# Mutating an antibody Fv against a site-specific integrase

The surface covered by the binder lay near the N-terminus of a site-specific integrase from an unclassified Endozoicomonas. It comprised a helix bearing aromatic and basic side chains, the loop following that helix, and the first few residues of the chain. The sequence used may represent a single domain of the protein.

Target sequence: MPSPFMTEVRNTLRVRRYSYKTEQSYCYWIKYFIRYQNMKHPKNLGPDHVRQFLTYLAVQRRVATSTQNQALNALNFLYKQVLGRTLGDVSNLVRAKKPTRIPVVFERHEINAIFTVISRY

Starting antibody Fv: VH: QVQLVESGGGVVQPGRSLRLSCAASGFTISKATIHWIRQSPGKGLEWVAIIWSDMDFKYYADSVKGRFTISRDNSKNTLYLQMNSLRAEDTAVYYCAKDLDGDAVFIDGMDVWGQGTTVTVSS VL: DIQMTQSPSTLSTSVGDRVTITCRASQSIESYLAWYQQKPGKAPKLLIYKASTLQSGVPSRFSGSGSGTEFTLTISSLQPDDFATYYCQQSYNGLTFGQGTKLEIK

Predicted structure:
Amino acid sequence: MPSPFMTEVRNTLRVRRYSYKTEQSYCYWIKYFIRYQNMKHPKNLGPDHVRQFLTYLAVQRRVATSTQNQALNALNFLYKQVLGRTLGDVSNLVRAKKPTRIPVVFERHEINAIFTVISRY
Amino acid sequence: QVQLVESGGGVVQPGRSLRLSCAASGFTISKATIHWIRQSPGKGLEWVAIIWSDMDFKYYADSVKGRFTISRDNSKNTLYLQMNSLRAEDTAVYYCAKDLDGDAVFIDGMDVWGQGTTVTVSS
Amino acid sequence: DIQMTQSPSTLSTSVGDRVTITCRASQSIESYLAWYQQKPGKAPKLLIYKASTLQSGVPSRFSGSGSGTEFTLTISSLQPDDFATYYCQQSYNGLTFGQGTKLEIK
């Protein structure tokens, strides 16, 4: 039996012409937030609860910054577009760490050393 | 026929551990949201834990958090409740219960229950 | 936490009677309420969810009503099979059960 609340969330996303992938992502994060908050209705929650959840994602689940931002975007949508109020200030948020990019570029001396090692095998 | 069967109950001393099993038949346990509920004369029906079908998130009652762990073995279609550091107040009949099929954000109710397994924690 | 209080604790009644059991929440739970029936030695059985939706296979003599903080379960004409203990359960903020109402033969 579908939740009336989640039906409203999905209908709001579809009326506003969000993609199916965005719908799936936002529904996932909205459910996660509610479940984290002991299944409390989000109309009774506010910026402190959102900050707590996003901090939990960063500190305990160690999600990437992009993942934490997806959760924040979903919750901004929930409050503004479904519940009819802005989420407000979520300052003092513990941000997830940014991913490190490792370039795949070897210097010429490193290339030569690699070939020397491979030749011995 | 949709069915849940609990097992693993028994009499144990305080501080010991016990693992309960909840075997499912007639449905795939990994596709269902399952609760553990316990019932005692002193506290009546008390929710213990939930494992969600659609995310890696488990939630526990404050009275058991840090001591109990819910888990699932999909190859055996079986749910488990690992109970560590047992106390006298954990004495109860333990049920596993399937949540209603749906978008289980605000739990509508539990439509399939096992028969229960009794845990007694006493010296 | 939301506390659920049932009344009466015990009700003595006769086959054919109309029975009403009340469940009160310590704060509004909107319509996120379920009713269960339990017989001795058996697991609870879901009767009603969303305050008033009858579960499949439950006799139509059972009905639920209410919203907010006060809810009722009604059995329109009691049958012998209906002597049991009845529990309400809220799911608006966590999961909390009432203490039960035992329905006994008079």

All structures and effects on binding described here came from structure prediction, and none was measured in a laboratory. Binder residues carry H: for the heavy chain or L: for the light chain, while target residues have no prefix. Numbering is sequential along each chain and follows no antibody scheme. Each design was made from, and compared with, the best one so far, called the reference.

Design 1. H:D101G removed the side chain of a CDR-H3 aspartate whose backbone hydrogen-bonded to that of M1. Computed binding went down, and the starting Fv remained the reference. The glycine only grazed M1, while H:F106 and L:L95 lost their packing against M39. Glycine may have made the loop too flexible to hold its neighbours in place.

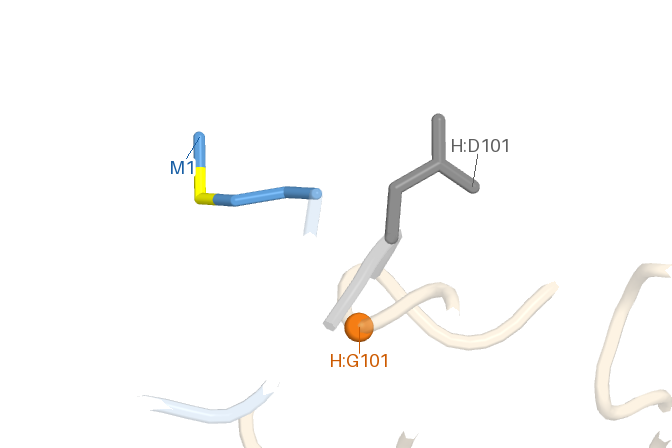
H:D101G near M1, with the old binder laid onto the new pose, the old residue in gray, the new in orange and the target in blue. Throughout, dashed lines are the polar contacts of just the one model drawn; the description keeps to bonds found in a majority of the models.

Design 2. H:D101Q/L:Y92A/L:L95M changed the same aspartate along with two CDR-L3 residues: L:Y92 had rested on H41 and hydrogen-bonded to N44, and L:L95 had touched M39. The combination was predicted to boost binding and became the reference. H:Q101 and L:A92 made only glancing contact and L:M95 none that lasted, but L:E30 gained a hydrogen bond to N44, as did L:N93 to N38. The light chain may have settled better against the target loop, though no single mutation can be credited.

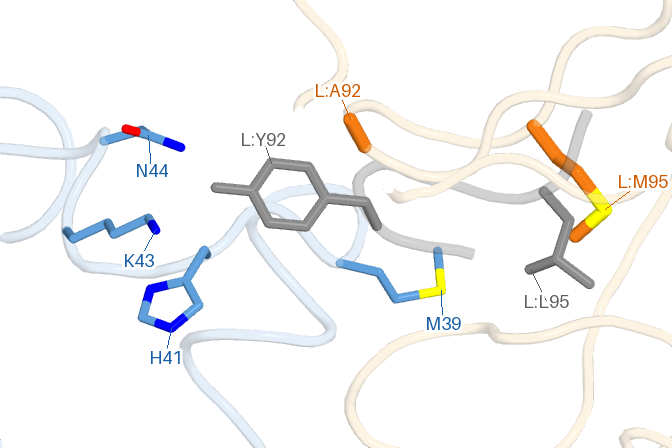
L:Y92A/L:L95M with M39, H41, K43 and N44.

Design 3. H:W52Y replaced a CDR-H2 tryptophan that lay against R35 and M39. It was predicted to be severely damaging. Tyrosine kept R35 but missed M39, and H:F57 came away from Y36. The larger indole probably spanned this patch better, at least in this sequence background.

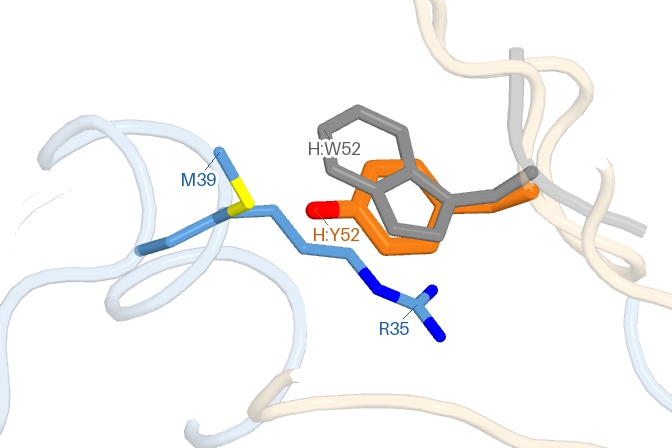
H:W52Y with R35 and M39.

Design 4. H:M55P put proline in place of a methionine nestled against Y28, K31 and Y32 on the helix. This was predicted to destabilize the complex. Proline made no persistent contact, H:D54 lost its salt bridge to R35, and H:F57 left Y36. The short ring likely lacked methionine's reach and may also have distorted CDR-H2.

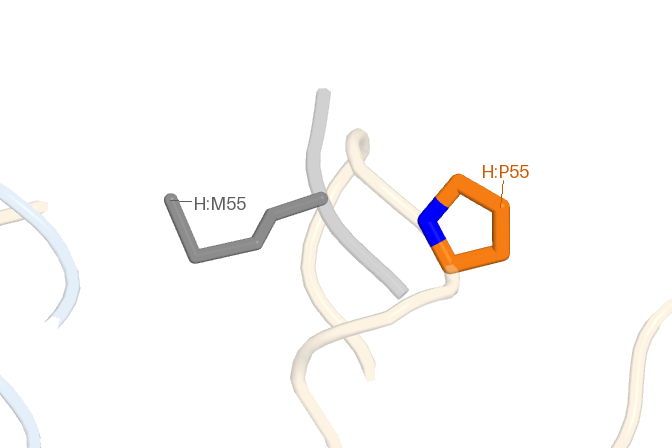
H:M55P, with the old binder laid onto the new pose and no target residue close enough to draw.

Design 5. L:E30D shortened a CDR-L1 glutamate that formed a salt bridge with K43 and a hydrogen bond with N44. Computed binding was essentially unchanged, so the reference stood. Aspartate kept only the salt bridge, suggesting that the bond to N44 contributed little.

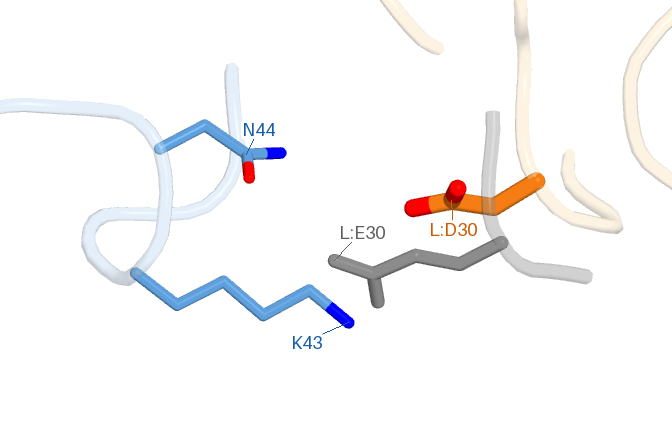
L:E30D with K43 and N44.

Design 6. H:D54E lengthened an aspartate that was salt-bridged to K31 and R35. Computed binding went down sharply. Glutamate found no lasting partner, although H:S53 picked up hydrogen bonding to R35. Since the charge was the same, the extra methylene probably misplaced the carboxylate relative to the basic side chains.

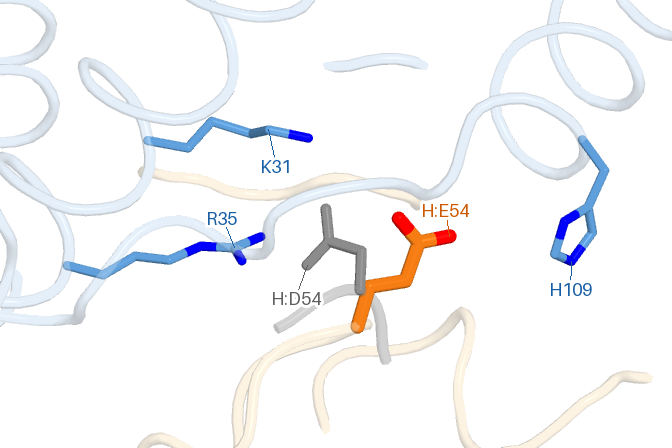
H:D54E with target residues K31, R35 and H109.

Design 7. H:M55F substituted an aromatic ring for the methionine lying on Y28, K31 and Y32. The mutation was predicted to diminish binding. Phenylalanine kept those partners and added R35, but H:F106 left M39, and the hydrogen bonds from L:E30 to N44 and L:N93 to N38 disappeared. Accommodating a rigid ring may have compromised the fit elsewhere.

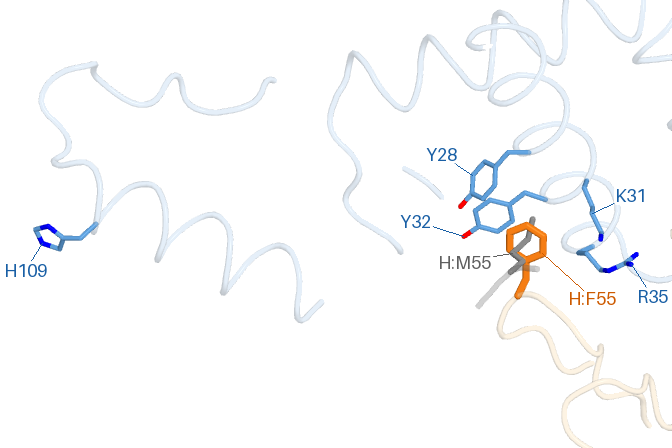
H:M55F with Y28, K31, Y32 and R35.

Design 8. H:W52Y/H:Q101D/H:V105I altered the tryptophan on R35 and M39, the glutamine skimming M1 and P2, and a valine seated against M6, K31 and I34. Together they were predicted to destabilize the complex greatly. H:Y52 touched R35 and hydrogen-bonded to N38 and the M39 backbone, H:D101 met S3, and H:I105 retained only I34. The new polar contacts apparently did not repay the lost packing, but the cost cannot be divided among the mutations.

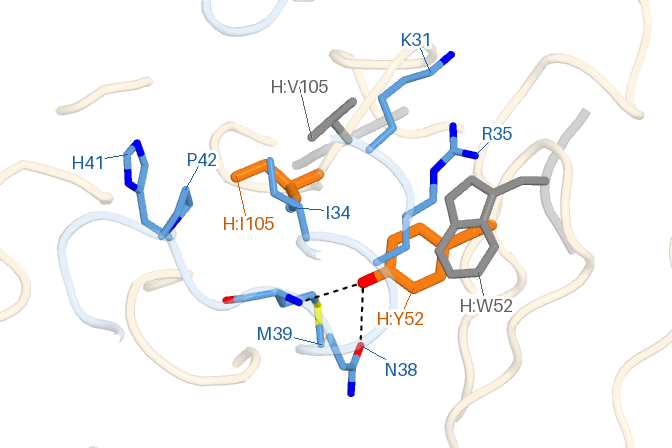
H:W52Y/H:V105I with K31, I34, R35, N38 and M39.

Design 9. H:F57H exchanged a phenylalanine that leaned on Y32, R35 and Y36 for histidine. It was predicted to be damaging. Histidine added a hydrogen bond to R35 but gave up Y36, and H:M55 lost Y32. This tyrosine-rich face seemed to prefer the larger, less polar ring.

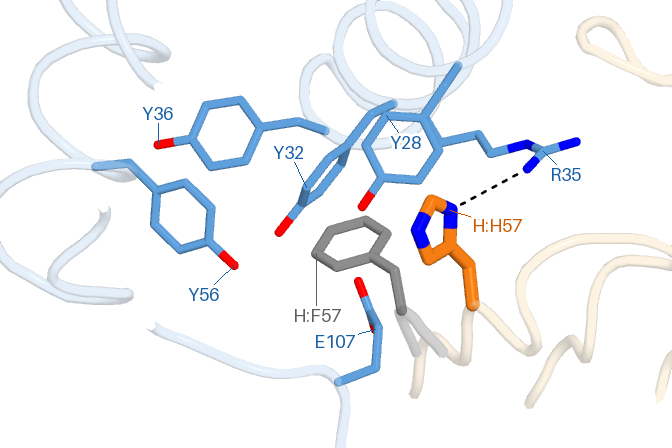
H:F57H with Y28, Y32, R35, Y36 and Y56.

Design 10. H:D103R reversed the charge of a CDR-H3 aspartate in light contact with M1, P2, S3 and R35. The reversal was predicted to diminish binding drastically. The binder could not be placed reliably, so its contacts offered no explanation. Repulsion from the basic helix was a plausible cause.

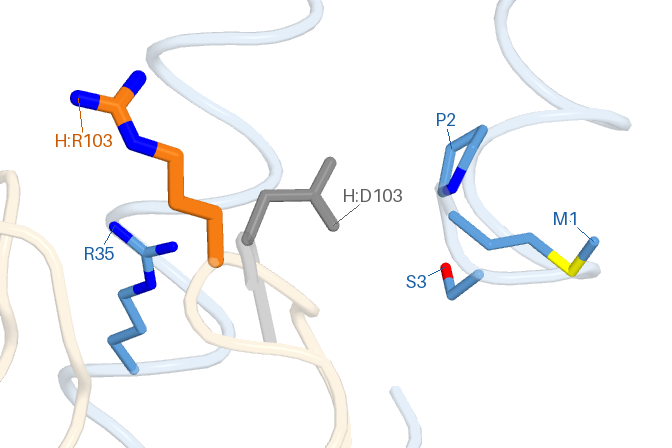
H:D103R with M1, P2, S3 and R35.

Design 11. H:D108Y replaced a CDR-H3 aspartate that had no consistent contact with the target. Computed binding went up, making this the new reference. Tyrosine did not engage the target either, and H:F106 lost its contact with M39. The contacts did not explain the gain, which may have come from a change in loop shape.

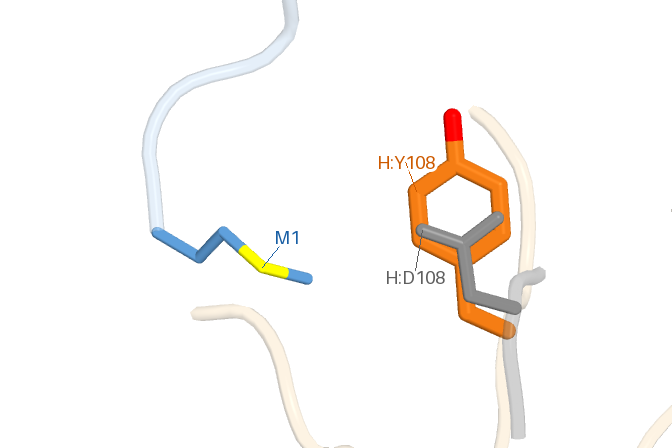
H:D108Y with M1.

Design 12. H:F106T/L:E30A/L:G94S changed a phenylalanine set among F5, I34, H41 and P42, the glutamate paired with K43, and a glycine whose backbone bonded to that of N38. The set was predicted to be highly damaging. The binder shifted, with H:T106 keeping just H41 and P42, L:A30 scarcely reaching K43, and L:S94 bonding to the M39 backbone instead. H:D54 also lost its salt bridges. Removing the aromatic anchor may have let the binder slide, although that mutation was not tested alone.

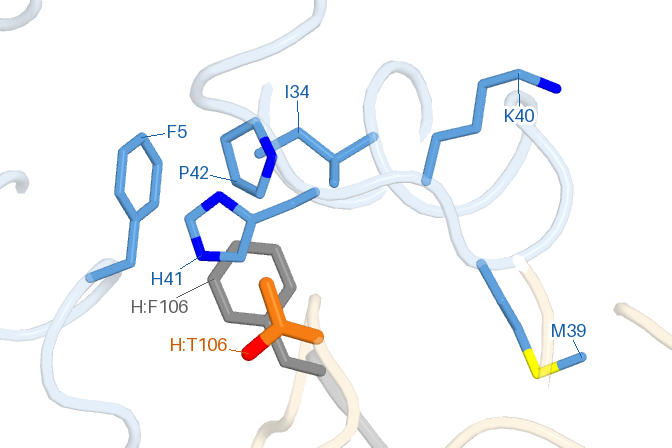
H:F106T with F5, I34, M39, H41 and P42.

Design 13. H:Y59P removed a CDR-H2 tyrosine that touched and hydrogen-bonded to N38. The mutation was predicted to be advantageous and joined the reference. Proline had no stable target contact and H:D103 lost a backbone hydrogen bond to R35, but H:F106 regained M39. The benefit was probably indirect, perhaps through a stiffer backbone.

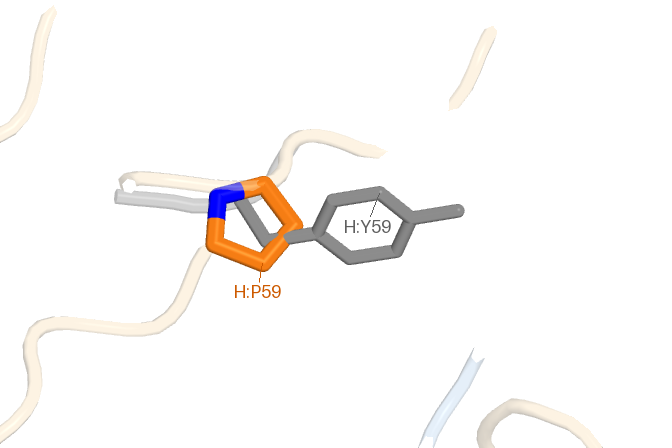
H:Y59P, with the old binder laid onto the new pose and no target residue near enough to show.

Design 14. H:I34M/H:W52Y/L:E30D changed a CDR-H1 isoleucine with no regular target partner, the tryptophan on R35 and M39, and the glutamate contacting K43 and N44. The combination was predicted to be tolerated, with no clear gain, and was not carried forward. H:M34 stayed off the target, H:Y52 kept only R35, and L:D30 kept only K43. The contacts did not explain the contrast with design 3, but the accompanying or intervening mutations may have offset the loss of tryptophan.

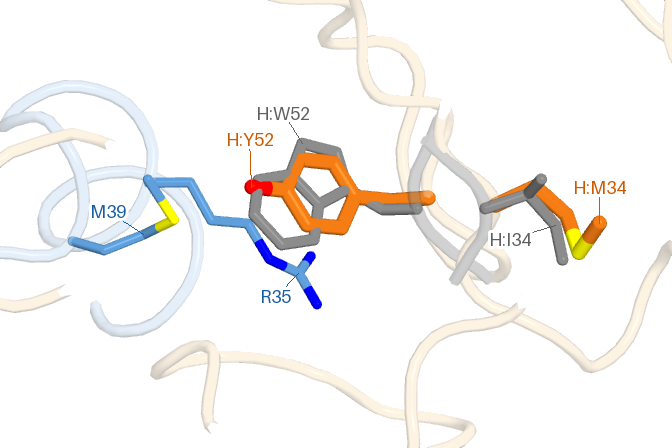
H:I34M/H:W52Y with R35 and M39.

Design 15. H:F106V/L:S91F/L:G94F replaced the phenylalanine surrounded by F5, I34, M39, H41 and P42, a serine brushing M39, and the glycine bonded to N38. Computed binding went down steeply. In a shifted pose, H:V106 merely grazed M39, L:F91 had no settled contact, and L:F94 lay against N38 without the backbone bond. Valine was probably too small for its site, and the added CDR-L3 bulk may have contributed.

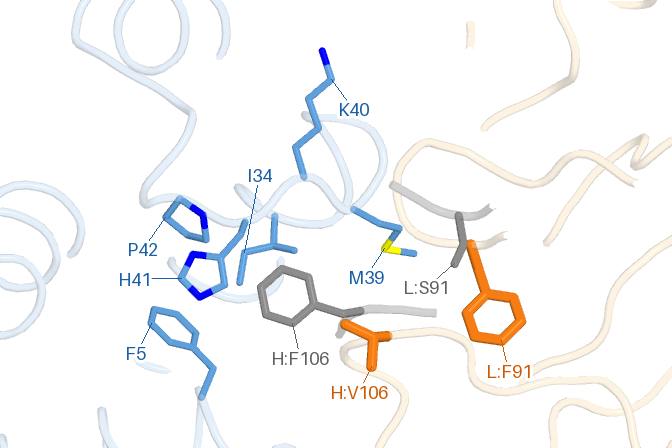
H:F106V/L:S91F with F5, I34, M39, H41 and P42.

The best overall was design 13, carrying H:Y59P/H:D101Q/H:D108Y/L:Y92A/L:L95M. It was predicted to bind far better than the starting Fv, and its interface was modelled with confidence.

Final sequence: VH: QVQLVESGGGVVQPGRSLRLSCAASGFTISKATIHWIRQSPGKGLEWVAIIWSDMDFKPYADSVKGRFTISRDNSKNTLYLQMNSLRAEDTAVYYCAKDLQGDAVFIYGMDVWGQGTTVTVSS VL: DIQMTQSPSTLSTSVGDRVTITCRASQSIESYLAWYQQKPGKAPKLLIYKASTLQSGVPSRFSGSGSGTEFTLTISSLQPDDFATYYCQQSANGMTFGQGTKLEIK

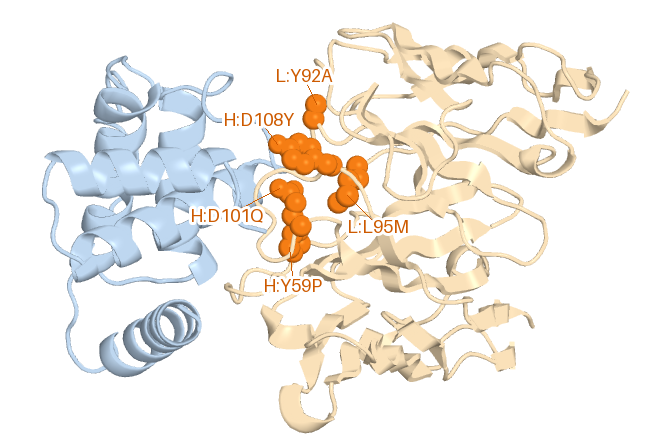
The final complex, with the target in pale blue, the binder in pale orange and the side chains that differ from the start as orange spheres.

Along the target helix, the predictions favored a short acid at H:54 for K31 and R35, a flexible methionine at H:55 for Y28, K31 and Y32, and a nonpolar ring at H:57 for Y32, R35 and Y36. Tryptophan was the safer choice at H:52, spanning R35 and M39. In CDR-H3 they favored valine at H:105 and a large aromatic at H:106 around I34, though that evidence came from combined mutations. On the target loop, either acid at L:30 paired with K43, and glycine at L:94 suited the backbone bond to N38.

The predictions disfavored glycine at H:101, arginine at H:103, a longer acid at H:54, proline or phenylalanine at H:55, histidine at H:57, and combinations that shrank H:106. They rewarded keeping the central contacts intact while varying positions around them, where residues such as H:P59 and H:Y108 improved computed binding without gripping the target themselves.